The target is an acyltransferase from Bacteroidales: MKVGLLQIGRHGVGTIDLKKSRTMLEISGTLMVLGKASIGSGSKISIATNAVLTLGDDFLMTGRSSIICQKAISFGEHCLLSWDILIMDTDFHEILNQEDEIINLPKPIHIGTHVWIGCRTTILKGVDIADNTIIAACSTISCNVSKSNVIYGDNGRILKEGVRWLR

The starting nanobody, numbered sequentially along its chain: EVQLVESGGGLVQAGGSLRLSCAASGFTSDVLYDGWYRQAPGKQRVVVASITSRGSIDYANSVKGRFTISRDNAKNTVYLQMNSLKPEDTAVYYCARLYRENGQPDFSWGQGTQVTVSS

In silico complex, binder last:
Amino acid sequence: MKVGLLQIGRHGVGTIDLKKSRTMLEISGTLMVLGKASIGSGSKISIATNAVLTLGDDFLMTGRSSIICQKAISFGEHCLLSWDILIMDTDFHEILNQEDEIINLPKPIHIGTHVWIGCRTTILKGVDIADNTIIAACSTISCNVSKSNVIYGDNGRILKEGVRWLR
Amino acid sequence: EVQLVESGGGLVQAGGSLRLSCAASGFTSDVLYDGWYRQAPGKQRVVVASITSRGSIDYANSVKGRFTISRDNAKNTVYLQMNSLKPEDTAVYYCARLYRENGQPDFSWGQGTQVTVSS
Repeated sequence: MKVGLLQIGRHGVGTIDLKKSRTMLEISGTLMVLGKASIGSGSKISIATNAVLTLGDDFLMTGRSSIICQKAISFGEHCLLSWDILIMDTDFHEILNQEDEIINLPKPIHIGTHVWIGCRTTILKGVDIADNTIIAACSTISCNVSKSNVIYGDNGRILKEGVRWLR
Repeated sequence: EVQLVESGGGLVQAGGSLRLSCAASGFTSDVLYDGWYRQAPGKQRVVVASITSRGSIDYANSVKGRFTISRDNAKNTVYLQMNSLKPEDTAVYYCARLYRENGQPDFSWGQGTQVTVSS
């Protein structure tokens, strides 16, 4: 069977009370689970009409994290998301230029294979994260991070190169 | 921006076959995956089949063994061969592509093609 195994609300970390922390799903679009995926308690996933969220095999989001998908968000295989993470491909509200053109439409997010995202990280619209990277805790990523085997910090600042990580 | 155009839909009797085509136009330098989706009246759009840039394929359980997705990179076209069609397969079928354009991720839908399977 090629249908993925999705576990919701079963994983916890020491800072989350499983009995008081429910995961909520608001799915009007498509959730594609390409293998095993685990979404910890206290999390929120919102997928708008005609939007697509794709979770590669061996996806783990440990808890209290939000994915807001209004266009497309995809993860490669073997991604680890810690807790208190926000990923959104939208600003929710429109910004207009002097010609009344919308300049901030939702833009897809792509997160590559074997990416570790530290707790309290925010990933914003249009971001492309390279394979085999680490996003340090408490980072906001609003630009592409294109080099593999790197620890990135806030605003995509390179903290260390030539690294690997193990789950 | 990539434009996707579906064709090959129509009316077919149960047990019949159709082949859908999704022709992509525009500059596409880095395709991440293609997919076929369908939406029955009053229902949500759901994935039917997907194919990654490396050729990895996945199917919804309801179509496994009956539908085949394929891609011709030279023609920049994705196909869905639908065999042993059932009335439950009646829907508008859409293709979608996730790709990079100028180093930025982008995602495009086609306009849809109607498939109607009669008893």

Every structure and effect described here is a computed prediction, not a measurement.

Does p.Phe107Leu make this nanobody a better binder? No, it is predicted to be a far worse one. In the binder's CDR3, Phe107 rests against target Val52, Lys71, Ala72 and Pro108. With leucine, no reliable binding arrangement emerges, suggesting that a smaller, branched side chain cannot replace the flat ring.

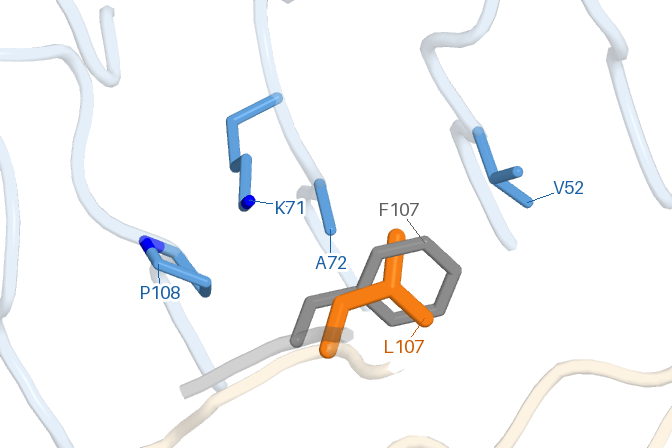
The binder's p.Phe107Leu, with the old side chain gray, the new one orange, and target Val52, Lys71, Ala72 and Pro108 blue. Each close-up shows one of several predicted models, with close polar atoms joined by dashes; the text follows the consensus of the predictions, so the two can differ.

In what direction, if any, would p.Phe107Met move binding? Sharply downward, by prediction. Methionine is hydrophobic and flexible, yet this mutant cannot be placed on the target with confidence. The patch around target Val52 and Ala72 seems to need shape as well as greasiness, and the starting design remains the incumbent.

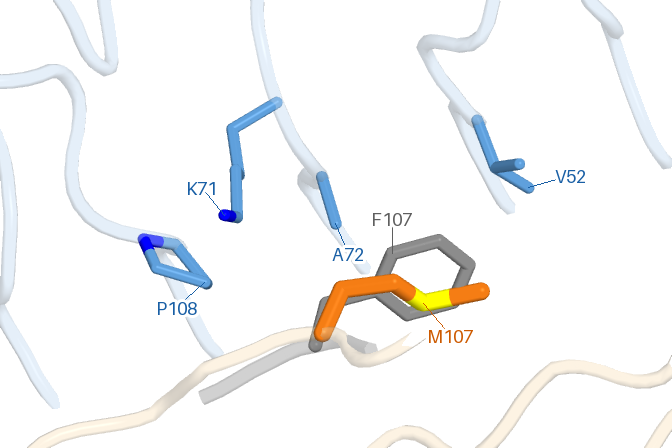
p.Phe107Met overlaid on the earlier pose, beside target Val52, Lys71, Ala72 and Pro108.

What happens when the binder carries p.Pro105Leu? Predicted binding improves greatly. This CDR3 proline touches target Pro108, His110, Gly126, Val127 and Asp128. Leucine gives up Gly126 and Val127 but reaches Ile109, while binder Leu98 gains contact with target Pro108. A longer side chain or a freer backbone may fit the target strand better. This mutant becomes the incumbent.

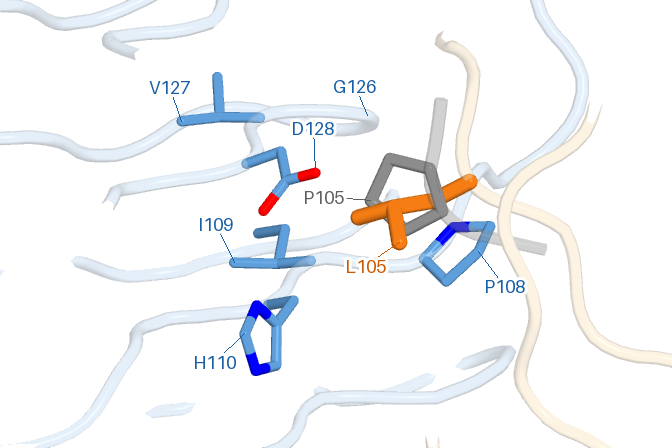
p.Pro105Leu with target Pro108, Ile109, His110, Gly126, Val127 and Asp128.

Does p.Leu98Asp improve the binder? No, the prediction is far worse. Leu98, in CDR3, lies against target Pro108, and with aspartate there the complex has no dependable pose. A short, charged side chain is probably costly to bury against a nonpolar proline ring.

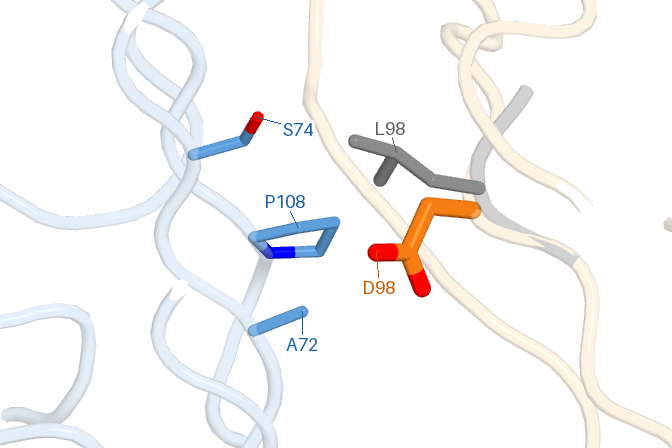
p.Leu98Asp overlaid on the earlier pose, beside target Ala72, Ser74 and Pro108.

Which way, if any, would p.Arg100Phe move binding? Steeply downward, as modelled. Arg100, in the binder's CDR3, forms a salt bridge with target Asp128 and a hydrogen bond to His110. Phenylalanine can supply neither, which may be why the mutant finds no convincing position.

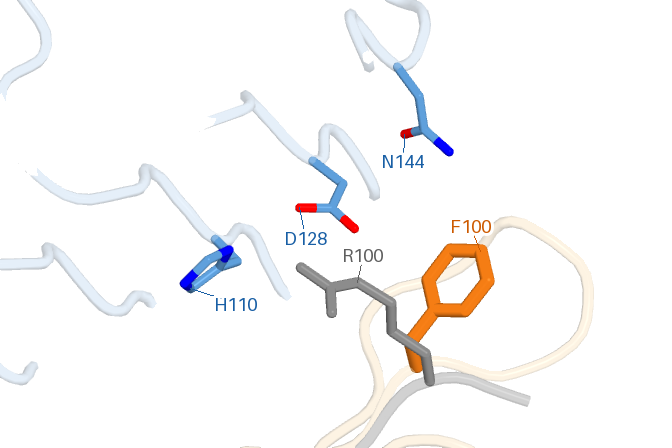
p.Arg100Phe overlaid on the earlier pose, beside target His110, Asp128 and Asn144.

What becomes of binding with p.Arg100Tyr? It is expected to deteriorate badly. The binder sits differently, and its Tyr100 has no consistent partner on the target. Tyrosine can form hydrogen bonds, but that apparently does not replace arginine's charge pairing with target Asp128.

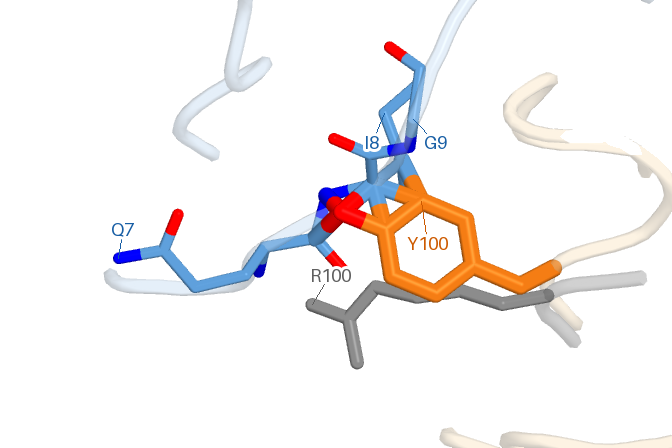
p.Arg100Tyr with target Gln7, Ile8 and Gly9, the old binder overlaid on the new pose.

Does p.Asp58Val make a better binder? Yes, it is predicted to. In CDR2, Asp58 touches target Lys2 and Leu34 and forms a salt bridge with the lysine. Valine keeps only Leu34, while binder Ser50 gains contact with target Met32. Nonpolar packing seems to be worth more here than the charge pair. The new incumbent carries Val58 and Leu105.

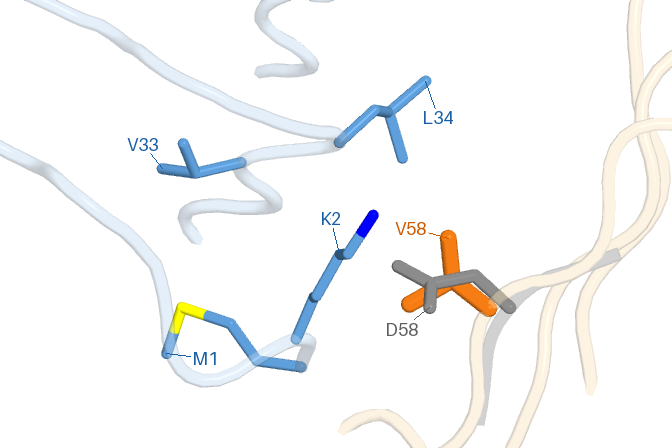
p.Asp58Val with target Met1, Lys2, Val33 and Leu34.

In what direction, if any, would p.Leu105His shift binding? Far downward, in the prediction. Binder Leu105 nestles against target Pro108, Ile109, His110 and Asp128. With histidine the pose changes, and the residue instead makes a backbone-to-backbone hydrogen bond with target Ile39. The polar ring probably suits the original site less well than leucine.

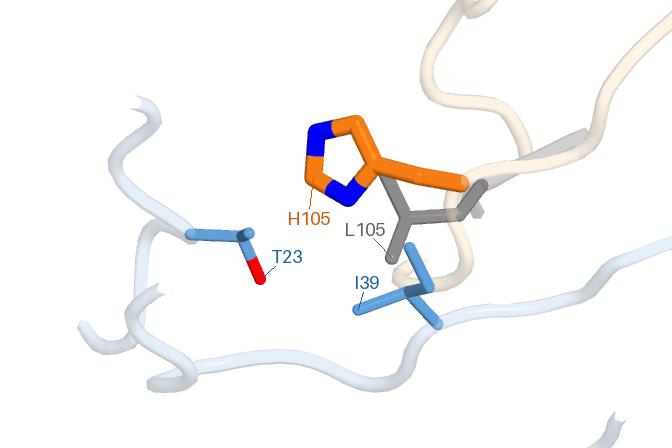
p.Leu105His with target Thr23 and Ile39, the old binder overlaid on the new pose.

What happens when the binder carries p.Tyr33Lys? Computed binding deteriorates severely. Tyr33, in CDR1, only grazes target Val52, Thr54 and Ser74, yet the lysine mutant has no trustworthy pose. Such light contacts do not explain the loss, though a charge may be unwelcome beside this uncharged surface.

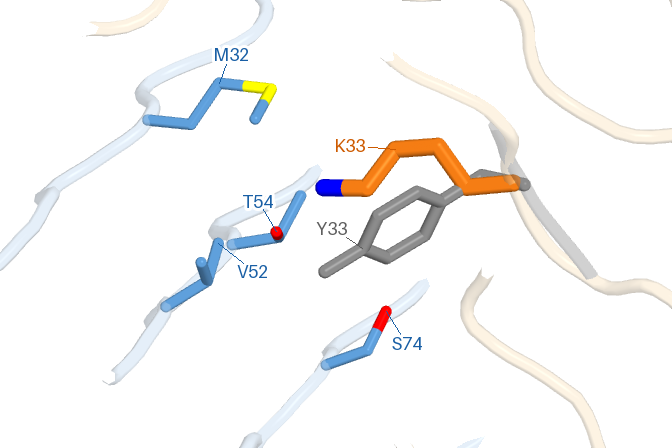
p.Tyr33Lys overlaid on the earlier pose, beside target Met32, Val52, Thr54 and Ser74.

Is the binder better with p.Arg100Gln? No, it is modelled as far worse. The salt bridge to target Asp128 disappears, and in an altered pose glutamine hydrogen-bonds to the backbone of target Thr23. Together with the aromatic replacements, this suggests that the position needs arginine's charge and perhaps its reach.

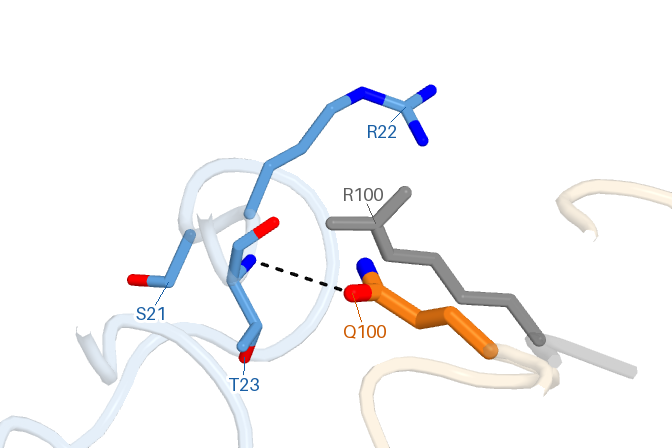
p.Arg100Gln with target Ser21, Arg22 and Thr23, the old binder overlaid on the new pose.

Where, if anywhere, would p.Phe107Pro take binding? A long way down, by prediction. The incumbent's Phe107 covers target Val52, Lys71 and Ala72, whereas the proline mutant settles into no credible pose. Proline's compact ring probably cannot span that patch, and it may also bend the CDR3 backbone unfavorably.

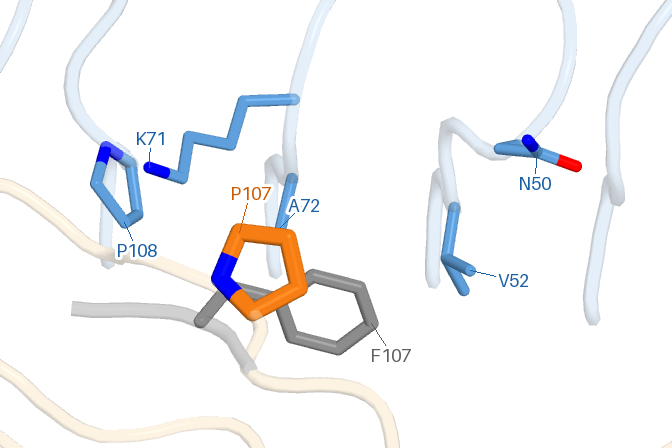
p.Phe107Pro overlaid on the earlier pose, beside target Asn50, Val52, Lys71, Ala72 and Pro108.

What happens to binding with p.Leu98Val? It is predicted to weaken greatly. The binder docks differently, with valine against target Leu25, whereas leucine meets target Pro108 in the incumbent. Valine is still hydrophobic, but it branches nearer the backbone and may be too short for the original contact.

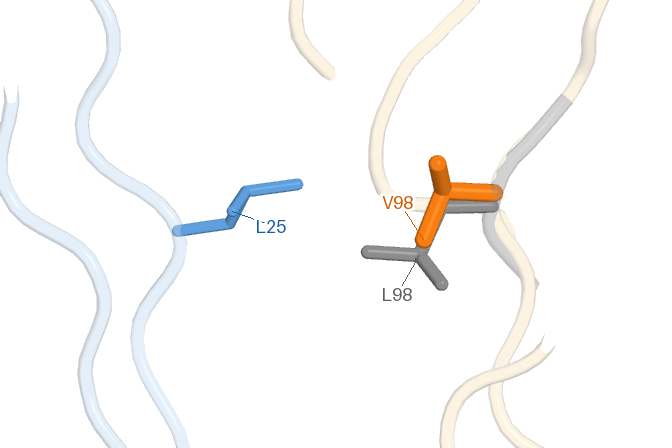
p.Leu98Val with target Leu25, the old binder overlaid on the new pose.

Does p.Leu32Val make a better binder? No, predicted binding is about the same. Leu32, in the binder's CDR1, leans on target His110, and valine keeps that contact. The site seems to accept either nonpolar side chain despite the difference in length. The incumbent retains leucine.

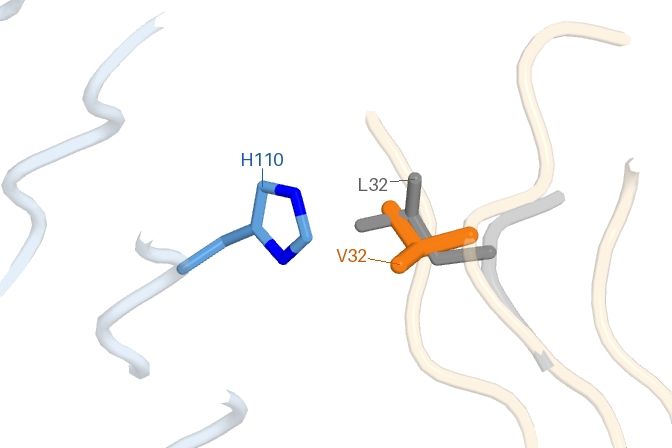
p.Leu32Val with target His110.

Which way, if any, would p.Phe107Leu move binding now that the binder has Val58 and Leu105? Sharply downward again, as computed. Without the ring against target Val52, Lys71 and Ala72, the binder's placement is uncertain. The gains at the other two positions apparently cannot make up for its loss.

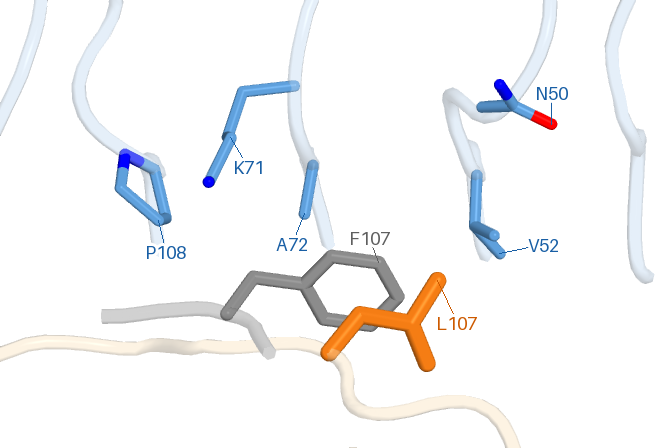
p.Phe107Leu with target Asn50, Val52, Lys71, Ala72 and Pro108.

What happens when the binder carries p.Leu98Phe? Binding is expected to improve. Leucine touches only target Pro108, while phenylalanine keeps that contact and extends to Ala72 and Ser74. Binder Tyr33 also gains a hydrogen bond to target Thr54. The broader ring likely fills space that leucine leaves open over the target strand. Phe98 joins Val58 and Leu105 in the incumbent.

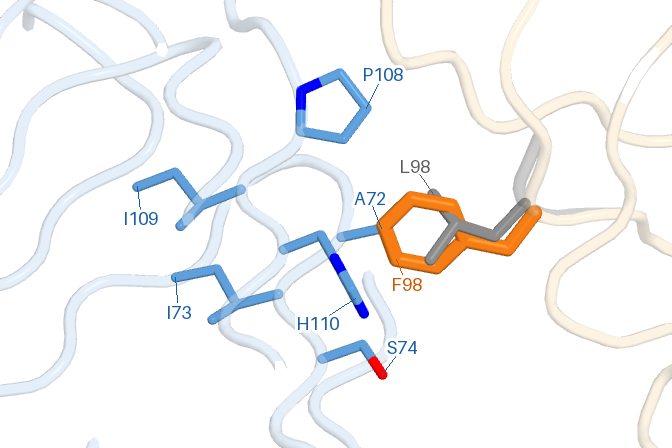
p.Leu98Phe with target Ala72, Ile73, Ser74, Pro108, Ile109 and His110.

Does p.Phe107Trp improve the binder? No, it is predicted to make it much worse. Phenylalanine lies against target Val52, Lys71 and Ala72, but tryptophan yields no well-defined complex. Being aromatic is evidently not enough, and the double ring may be too bulky for this space.

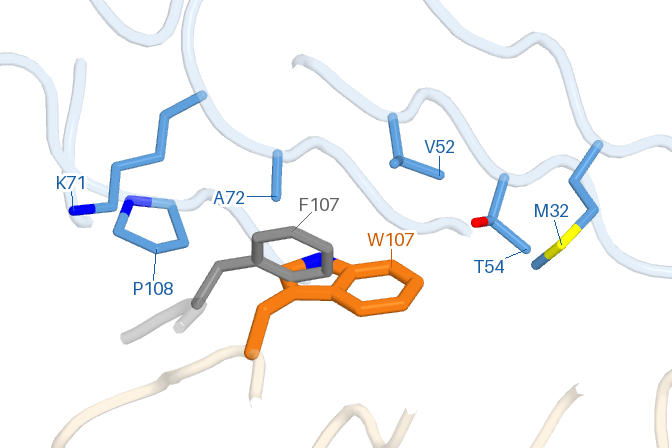
p.Phe107Trp with target Met32, Val52, Thr54, Lys71, Ala72 and Pro108.

In what direction, if any, would p.Phe98Tyr move binding? Steeply downward, as modelled. Tyrosine keeps the contacts with target Ala72, Ser74 and Pro108 and adds a hydrogen bond to the backbone of Ile109. Elsewhere, binder Gln44 gains a hydrogen bond to the backbone of target Ser28, while binder Arg100 loses its bond to target His110. These changes do not readily explain so large a drop. Burying the hydroxyl may cost more than its new bond returns.

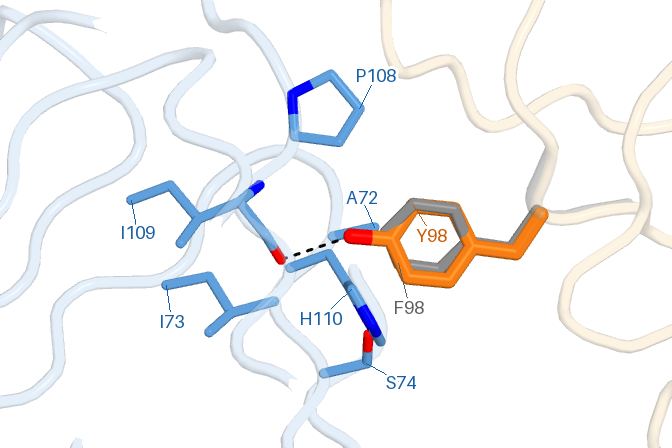
p.Phe98Tyr with target Ala72, Ile73, Ser74, Pro108, Ile109 and His110.

What becomes of binding with p.Phe107Leu once the binder has Phe98? It is predicted to deteriorate. Leucine stays against target Val52 and Ala72 but loses Lys71, and the hydrogen bond from binder Tyr33 to target Thr54 disappears. The penalty is milder than before, perhaps because Phe98 helps hold CDR3 in place, but the incumbent keeps Phe107.

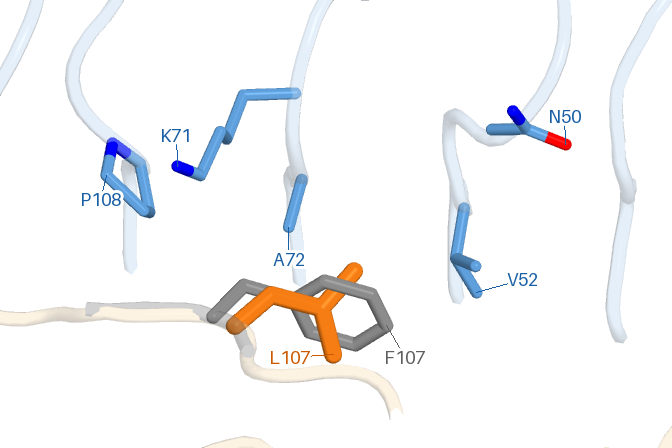
p.Phe107Leu with target Asn50, Val52, Lys71, Ala72 and Pro108.

The best design in the series carries p.Asp58Val, p.Leu98Phe and p.Pro105Leu. Its interface is modelled with confidence, and it is predicted to bind far better than the starting nanobody.

Its sequence is: EVQLVESGGGLVQAGGSLRLSCAASGFTSDVLYDGWYRQAPGKQRVVVASITSRGSIVYANSVKGRFTISRDNAKNTVYLQMNSLKPEDTAVYYCARFYRENGQLDFSWGQGTQVTVSS

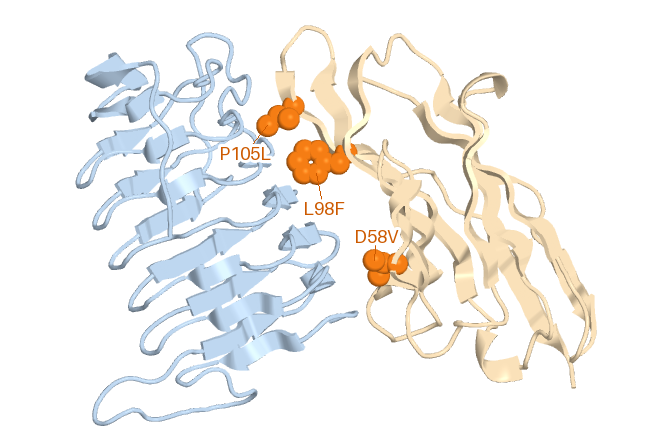
The whole final complex, with the target pale blue, the binder pale orange, and the side chains that differ from the start as orange spheres.

What does this target want from a binder? The predictions favor an interface carried by CDR3, with closely fitted hydrophobic side chains and a well-placed positive charge. Binder Phe107 covers target Val52, Lys71 and Ala72, and binder Phe98 covers target Ala72, Ser74 and Pro108, with a plain phenyl ring preferred to every alternative tried at both positions. Binder position 105 favors leucine along target Pro108, Ile109 and His110, and position 100 favors arginine paired with target Asp128.

Outside CDR3, the predictions favor valine over aspartate at binder position 58, which touches target Val3 in the final model, and tyrosine over lysine at position 33, beside target Met32 and Thr54. Position 32 accepts leucine or valine. The binder's framework residues Tyr37, Gln44, Val47 and Trp109 also meet the target, and its CDR3 Asp106 pairs with target Lys71, though no mutant tests their importance.

The predictions argue against smaller, more flexible or bulkier replacements for binder Phe107, against short, charged or hydroxyl-bearing side chains at 98, against neutral ones at 100, and against histidine or proline at 105. An added hydrogen bond or a retained salt bridge does not by itself ensure better predicted binding, and on the nonpolar patches of this target a close fit appears to matter more.